# Substitutions in a minibinder against a Spirosoma chemoreceptor zinc-binding protein

The site on this chemoreceptor zinc-binding protein from Spirosoma posed a mixed chemical problem: a binder had to cover leucines and aromatic rings spread over several helices while accommodating the charged and polar side chains among them. The target sequence may represent one domain of the protein. All structures and binding effects described here were computed, and none was measured.

Target sequence: MHCRKNDPHRVEQRTGQEDLLAYWLTAIAEFHSLHTQLSDCLAVHNHSLTSSPETAQWIGQCSVRQVKTLIATMHNELEALLNDANQFERLTKREGYEQLATHVNHVRHLNQQAKTLLCLASLPTG

Starting design, a 66-residue minibinder: MSIFSLFKNVDIDKELKKHDPESQIVILEYVLKFADKMGLSKKLRKRFRKQLDRLEKAQEKKKLSN

In silico complex, binder last:
């Protein structure tokens, strides 16, 4: 006998605006940390050059090219939002909200890719 | 409209302060670095600058007290 569904739902929901702001601020903080970690990872690899051409292409199980590409992509995505600032001023409130939400979701996706590459970079190459 | 005008009904300071001090510094540096392109009002820039300065000073004092 199960009656819990009849209780009024009293949990206050955050507004979509509050959620988007929370996601955006979190995405910015994570982006910086992950970008720094990827950059440090690449710098350590470059300074530890042990001379094999094959090992120079890899950081653990992660390719150096993937790391470089992701670093550049992460930088370009954040710059894209900022470079469109004048266009943002012409948007309606709804259009601005949707454009920012799309940007935030893409940054969150890039952050997940960075976490994946850092995990691979921590694995033994062999 | 500026990007932050999307959040005029949201307490941005309250949301920012949910993050740890190091994350707040990162967020504020990013926002202030692009303040002109983001269209931040002078009032909001001043508040964010004050918060950033406060956090950085607290970080330095933490080092000295230990």
């Amino acid at each position: 006998m199960h009656c819990r569904k009849n209780d009024p739902h009293r949990v206050e929901q955050r507004t979509g605006q509050e959620d988007l702001l929370a996601y955006w601020l979190t995405a910015i903080a994570e982006f910086h940390s992950l970008h720094t970690q990827l950059s440090d990872c690449l710098a350590v690899h470059n300074h530890s050059l042990t001379s094999s051409p094959e090992t120079a292409q890899w950081i653990g199980q992660c390719s150096v090219r993937q790391v470089k590409t992701l670093i550049a992509t992460m930088h370009n995505e954040l710059e894209a939002l900022l470079n469109d600032a004048n266009q943002f001023e012409r948007l309606t409130k709804r259009e601005g909200y949707e454009q920012l939400a799309t940007h935030v979701n893409h940054v969150r996706h890039l952050n997940q890719q960075a976490k994946t590459l850092l995990c691979l970079a921590s694995l033994p190459t062999g | 409209m500026s990007i932050f005008s999307l959040f005029k009904n949201v307490d941005i300071d309250k949301e920012l302060k949910k993050h740890d001090p190091e994350s707040q510094i990162v967020i504020l540096e990013y926002v202030l670095k692009f303040a002109d392109k983001m269209g931040l009002s002078k009032k909001l820039r001043k508040r964010f600058r004050k918060q950033l300065d406060r956090l950085e000073k607290a970080q330095e004092k933490k080092k000295l007290s230990n």

The binder's first helix lay against target L20, L21, W24, F88, Y97 and L100. Its second helix met target L21, A22 and L25, and its third reached from L25 and H32 across to L78 and L82. Each trial made one substitution in the current lead, the best design up to that point.

## K8D

K8D was likely neutral for binding relative to the current lead. Binder K8, in a loop, had no steady contact, whereas aspartate formed a salt bridge with target K93. Binder L6 also lost its packing on target F88, which may have offset the new charge pair. K8 was kept.

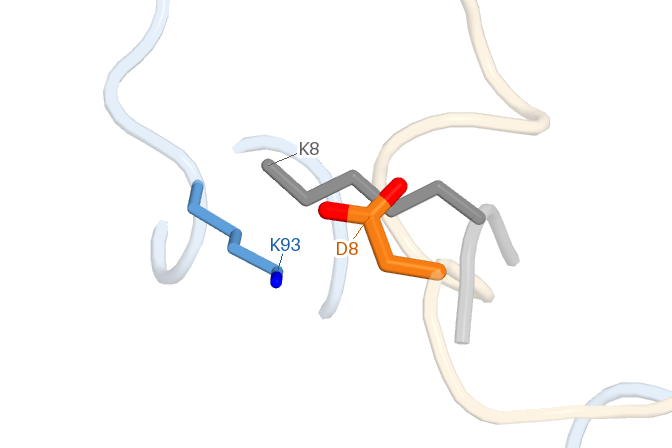
K8D beside target K93, with the old side chain in gray, the new one in orange and target residues in blue. Dashes in these pictures mark polar contacts in a single prediction; the text follows the consensus of the predictions, so the two can differ.

## Y30R

Y30R made for a much worse predicted binder. In the third helix, Y30 had rested on target I28, L78 and L82; with arginine, the binder could not be placed reliably. These aliphatic residues probably suited a broad aromatic ring far better than a flexible, charged chain.

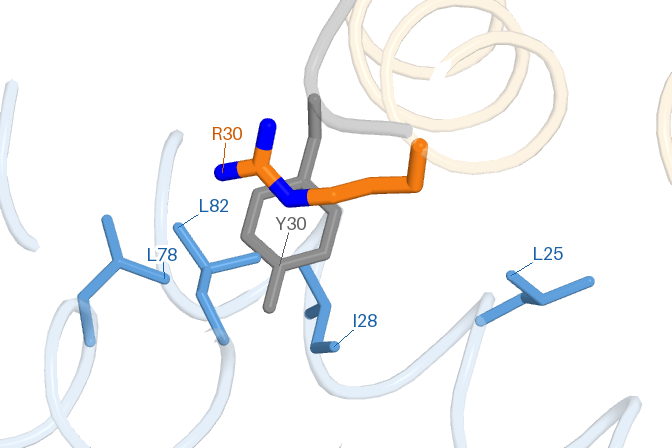
Y30R with target L25, I28, L78 and L82.

## M1D

The predicted effect of M1D was unfavorable. Binder M1 had packed on target K93 and shared a backbone hydrogen bond with E89, while aspartate only grazed L91. The binder shifted: its I3 left target W24 for G96 and Y97, its F4 gained F88, and its L6 lost F88 and Y97. Methionine therefore seemed to help hold the first helix in register.

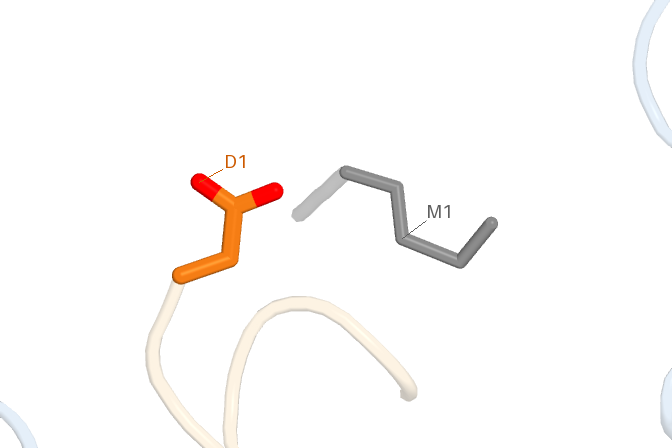
M1D, with the old binder laid onto the new pose and no target residue near enough to draw.

## E15M

E15M likely disfavored complex formation by a large margin. E15, in the binder's second helix, had lain against target L21, A22 and L25. Methionine might seem a natural match for those nonpolar neighbors, yet it yielded no dependable binding mode. The packing contacts did not explain this.

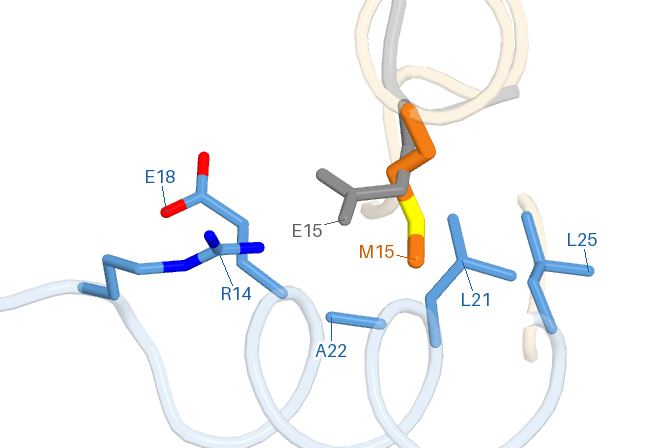
E15M laid onto the earlier design's pose, with target R14, E18, L21, A22 and L25.

## L6M

L6M was likely detrimental to binding relative to the current lead. In the first helix, L6 had fitted among target F88, G96, Y97 and L100. Methionine retained G96 and L100 but lost both aromatic partners. Binder V10 also left target L21, and binder E15 left A22 and L25. Branched leucine apparently filled this spot better than a linear chain.

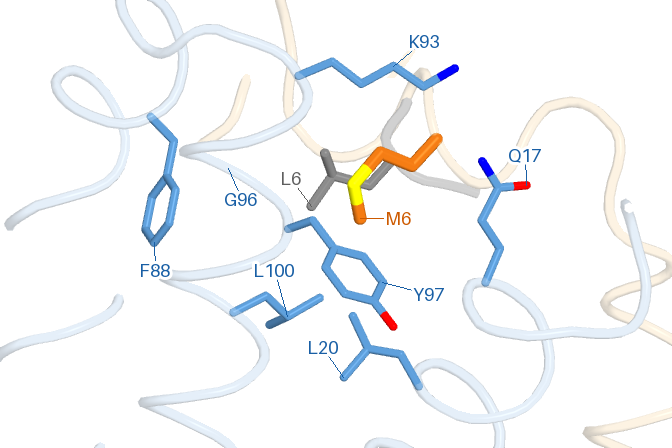
L6M with target residues including F88, G96, Y97 and L100.

## E15R

With E15R, the design was predicted to be a far worse binder. No credible pose replaced the one in which glutamate met target L21, A22 and L25. Since methionine had fared similarly, the position may have needed glutamate's negative charge, perhaps because target R14 lay nearby, although no salt bridge was seen.

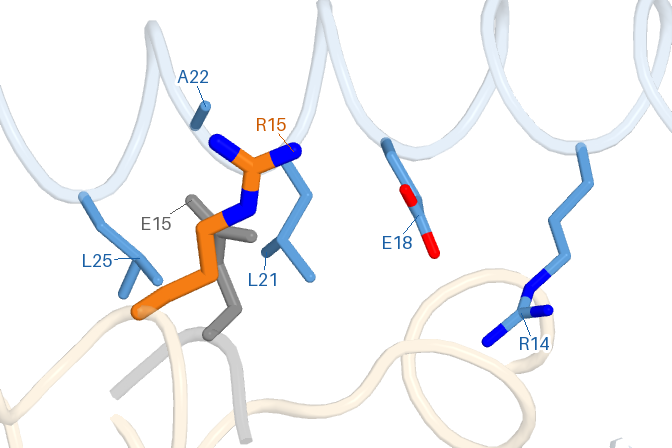
E15R with target R14, E18, L21, A22 and L25.

## F34N

For binding the target, F34N was computed to be favorable. Both residues packed on target L82 from the third helix, and binder V10 lost its contact with target L21, so the contacts offered no clear reason for the gain. A large ring was evidently unnecessary here. This variant became the current lead.

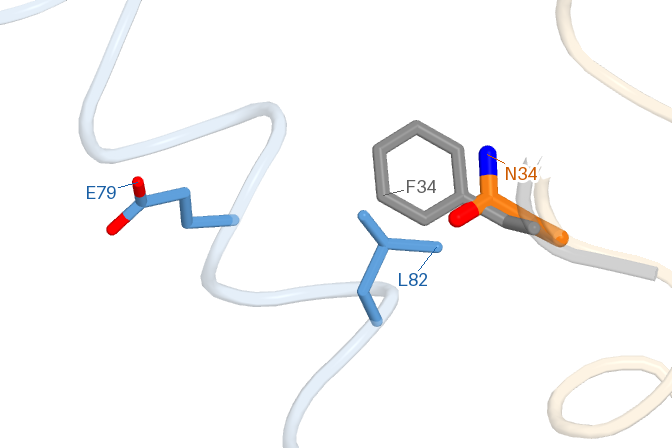
F34N with target E79 and L82.

## F7Y

F7Y likely worked strongly against complex formation. F7, in the first helix, had been surrounded by target Q17, L20, L21, W24 and L100, and the tyrosine variant found no convincing pose. This mostly nonpolar pocket may have lacked room for the added hydroxyl, or a partner to repay its removal from water.

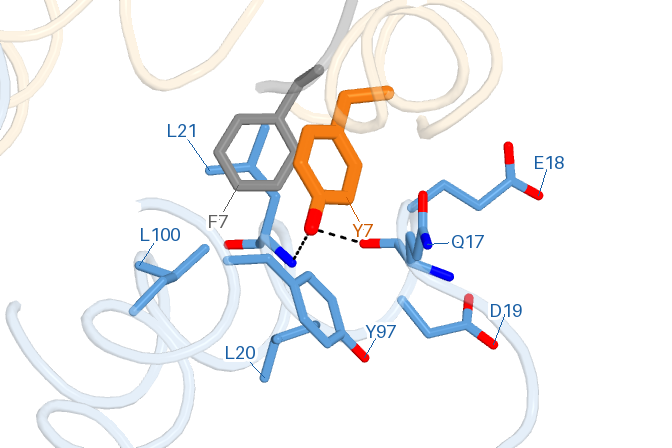
F7Y with target residues including Q17, L20, L21, Y97 and L100.

## V26H

Relative to the current lead, V26H was likely detrimental. Binder V26 had packed on target H32 from the third helix. Histidine kept that contact and added a hydrogen bond to H32, but binder I12 lost target L21. The polar gain may not have repaid the lost nonpolar packing.

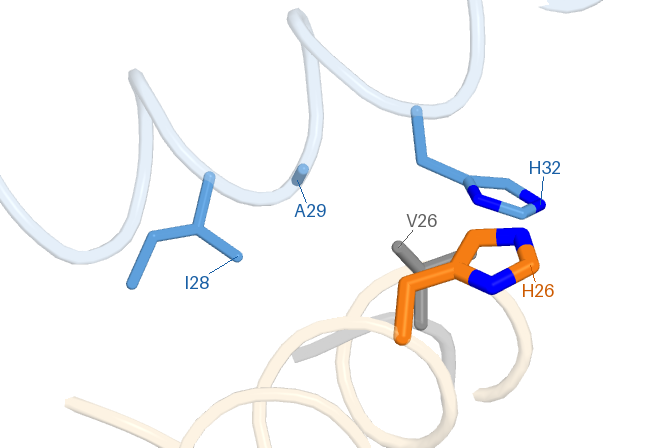
V26H with target I28, A29 and H32.

## K18R

K18R made for an essentially unchanged binder in the prediction. Binder K18, in the second helix, had sat near the like charge of target R14. Arginine added a salt bridge to target E12 but stayed close to R14. Such a peripheral charge pair was probably worth little, and lysine was retained.

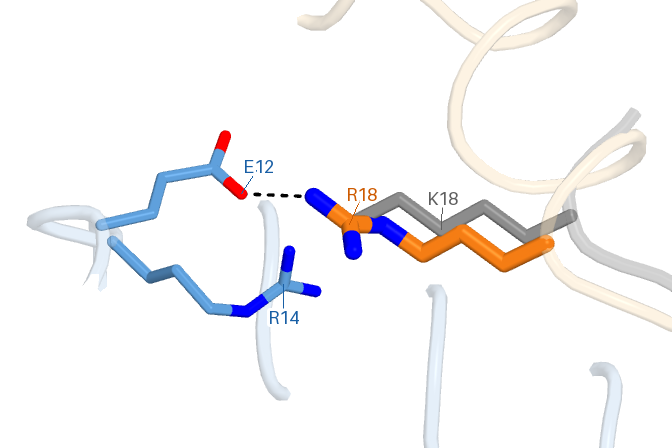
K18R with target E12 and R14.

## I27V

The modelled effect of I27V was strongly unfavorable. Binder I27, in the third helix, had packed on target L25, I28 and A29, and valine left the complex without a reliable arrangement. Valine is equally branched but one carbon shorter, suggesting that isoleucine's reach into this nonpolar patch mattered.

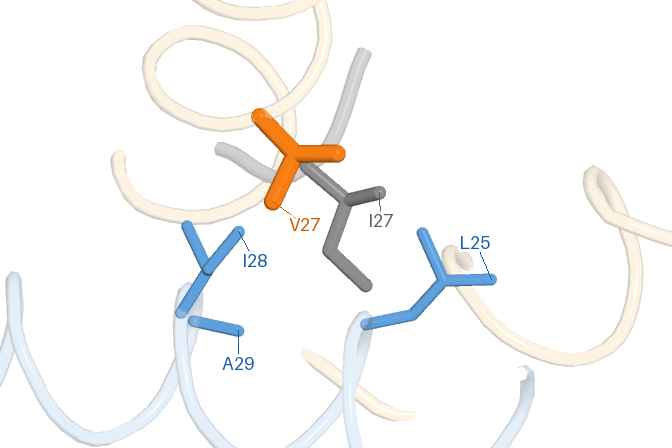
I27V with target L25, I28 and A29.

## I12Y

I12Y was expected to disfavor complex formation severely. Binder I12 had leaned on target L21 from the second helix; with tyrosine, the docking became uncertain. The bulkier, more polar side chain may have crowded the area around L21, which binder F7 and E15 also touched.

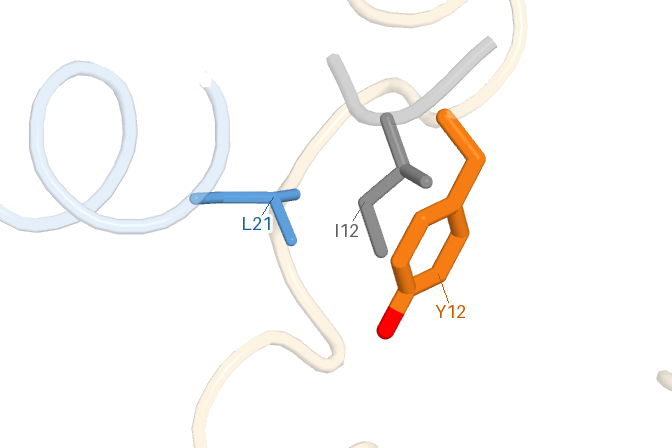
I12Y with target L21.

## S2K

S2K was likely beneficial for binding relative to the current lead. Binder S2, in the N-terminal loop, had only brushed target F88. Lysine lay along target E89 and formed a salt bridge with it, with no contacts lost elsewhere. Its length and positive charge plausibly secured this end of the binder. S2K joined F34N in the current lead.

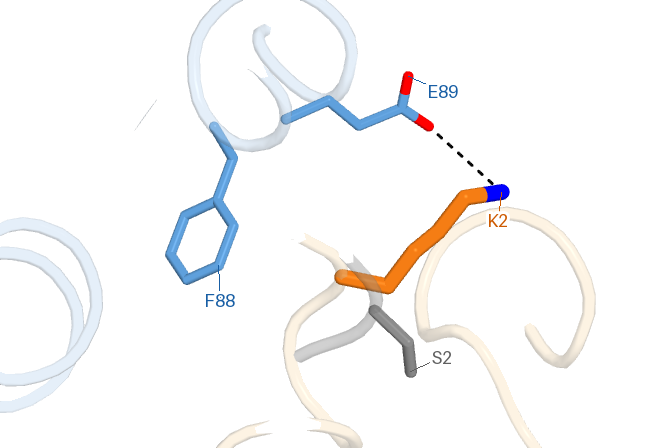
S2K with target F88 and E89.

## H19N

H19N gave a binder of about the same predicted quality. Binder H19, in a loop, had packed on target L25 and T26. Asparagine traded that packing for a hydrogen bond to T26, while binder E15 came near the like charge of target E18. These changes seemed to balance, and histidine stayed.

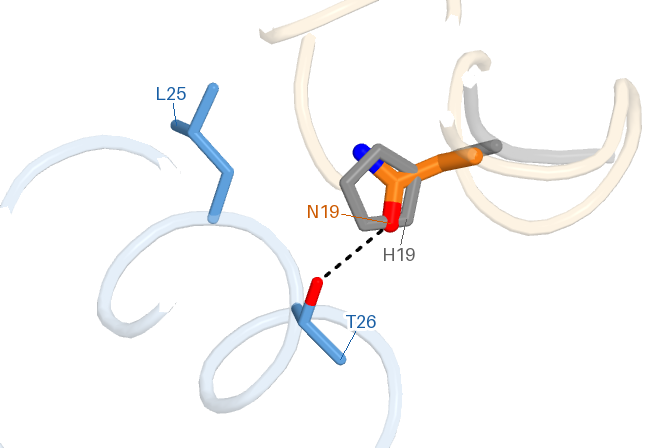
H19N with target L25 and T26.

## F7W

For F7W, the computed effect was highly unfavorable. Phenylalanine's fit among target Q17, L20, L21, W24 and L100 gave way to no trustworthy pose. Tyrosine and tryptophan are both larger and both carry a hydrogen-bond donor, so either size or polarity could explain the two results.

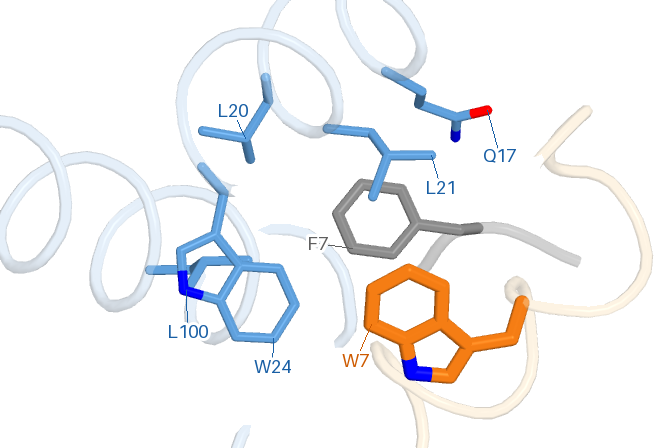
F7W laid onto the earlier design's pose, with target Q17, L20, L21, W24 and L100.

## S65A

S65A likely left complex formation unaffected. Neither side chain made steady contact with the target from the binder's fourth helix, so removing the hydroxyl had little to act on. The substitution was not carried forward.

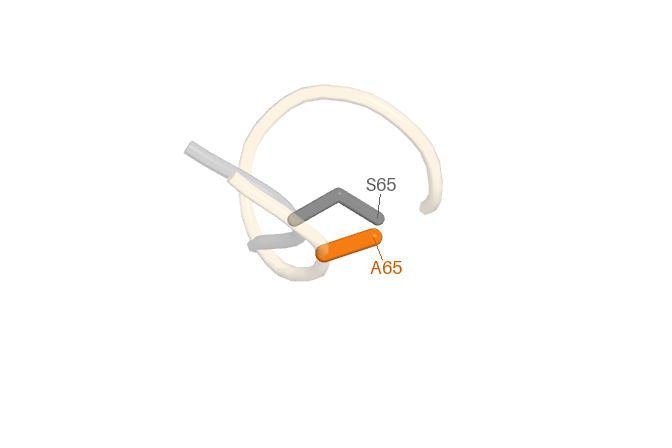
S65A, with no target residue near enough to draw.

## N9G

N9G was likely neutral relative to the current lead. Binder N9, in a loop, had only skimmed target Q17. Glycine made no steady contact, and binder E15 picked up packing on target A22. The amide apparently contributed little, and the current lead stood.

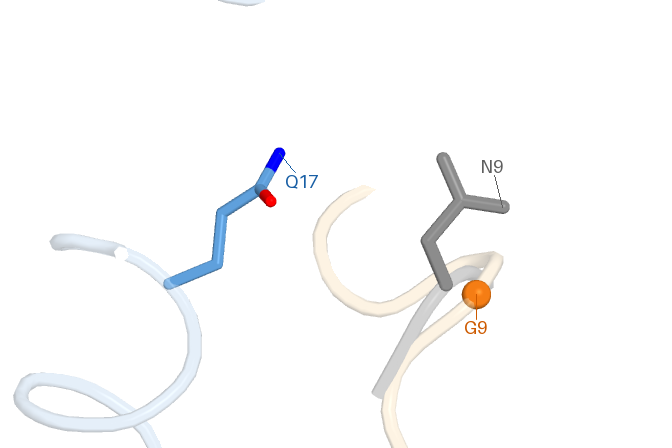
N9G with target Q17.

## The final design

The best design was S2K/F34N, which had a confidently modelled interface and was predicted to bind far better than the start. In this complex, binder Y30 also hydrogen-bonded to the backbone of target L78, binder K37 packed on target L82 and A85, and binder M38 packed on target W24 and L82.

Final sequence: MKIFSLFKNVDIDKELKKHDPESQIVILEYVLKNADKMGLSKKLRKRFRKQLDRLEKAQEKKKLSN

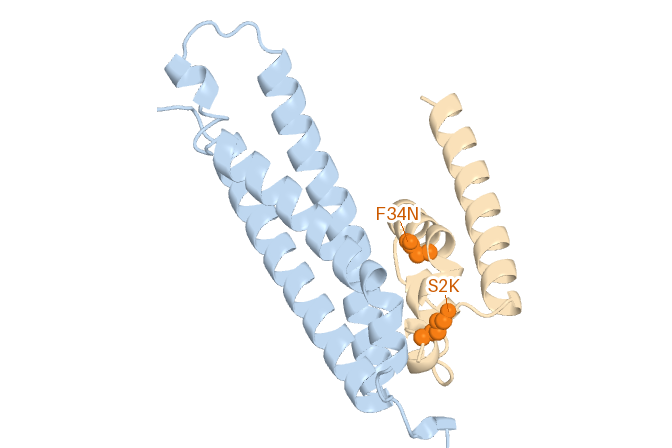
The whole final complex, with the target in pale blue, the binder in pale orange and the side chains changed by S2K/F34N as orange spheres.

## What this target wants from a binder

The predictions favored closely fitted nonpolar side chains at the heart of the interface. These were binder F7 in the pocket around target L20, L21, W24 and L100, binder L6 against target F88 and Y97, binder I12 on target L21, and binder I27 on target L25 and A29. They also favored aromatic Y30 over target I28, L78 and L82, and glutamate at binder position 15.

Toward the edges, they favored methionine at binder position 1, lysine at position 2 to pair with target E89, valine at position 26, and asparagine over phenylalanine at position 34. Binder positions 8, 9, 18, 19 and 65 tolerated the substitutions tried.

The changes to avoid, by these predictions, were enlarging F7 or I12, shortening I27, unbranching L6, placing a charged side chain at position 1 or 30, and removing the acid at position 15. A new hydrogen bond or salt bridge was not enough in itself: the one that accompanied a predicted gain came with added packing and cost none elsewhere.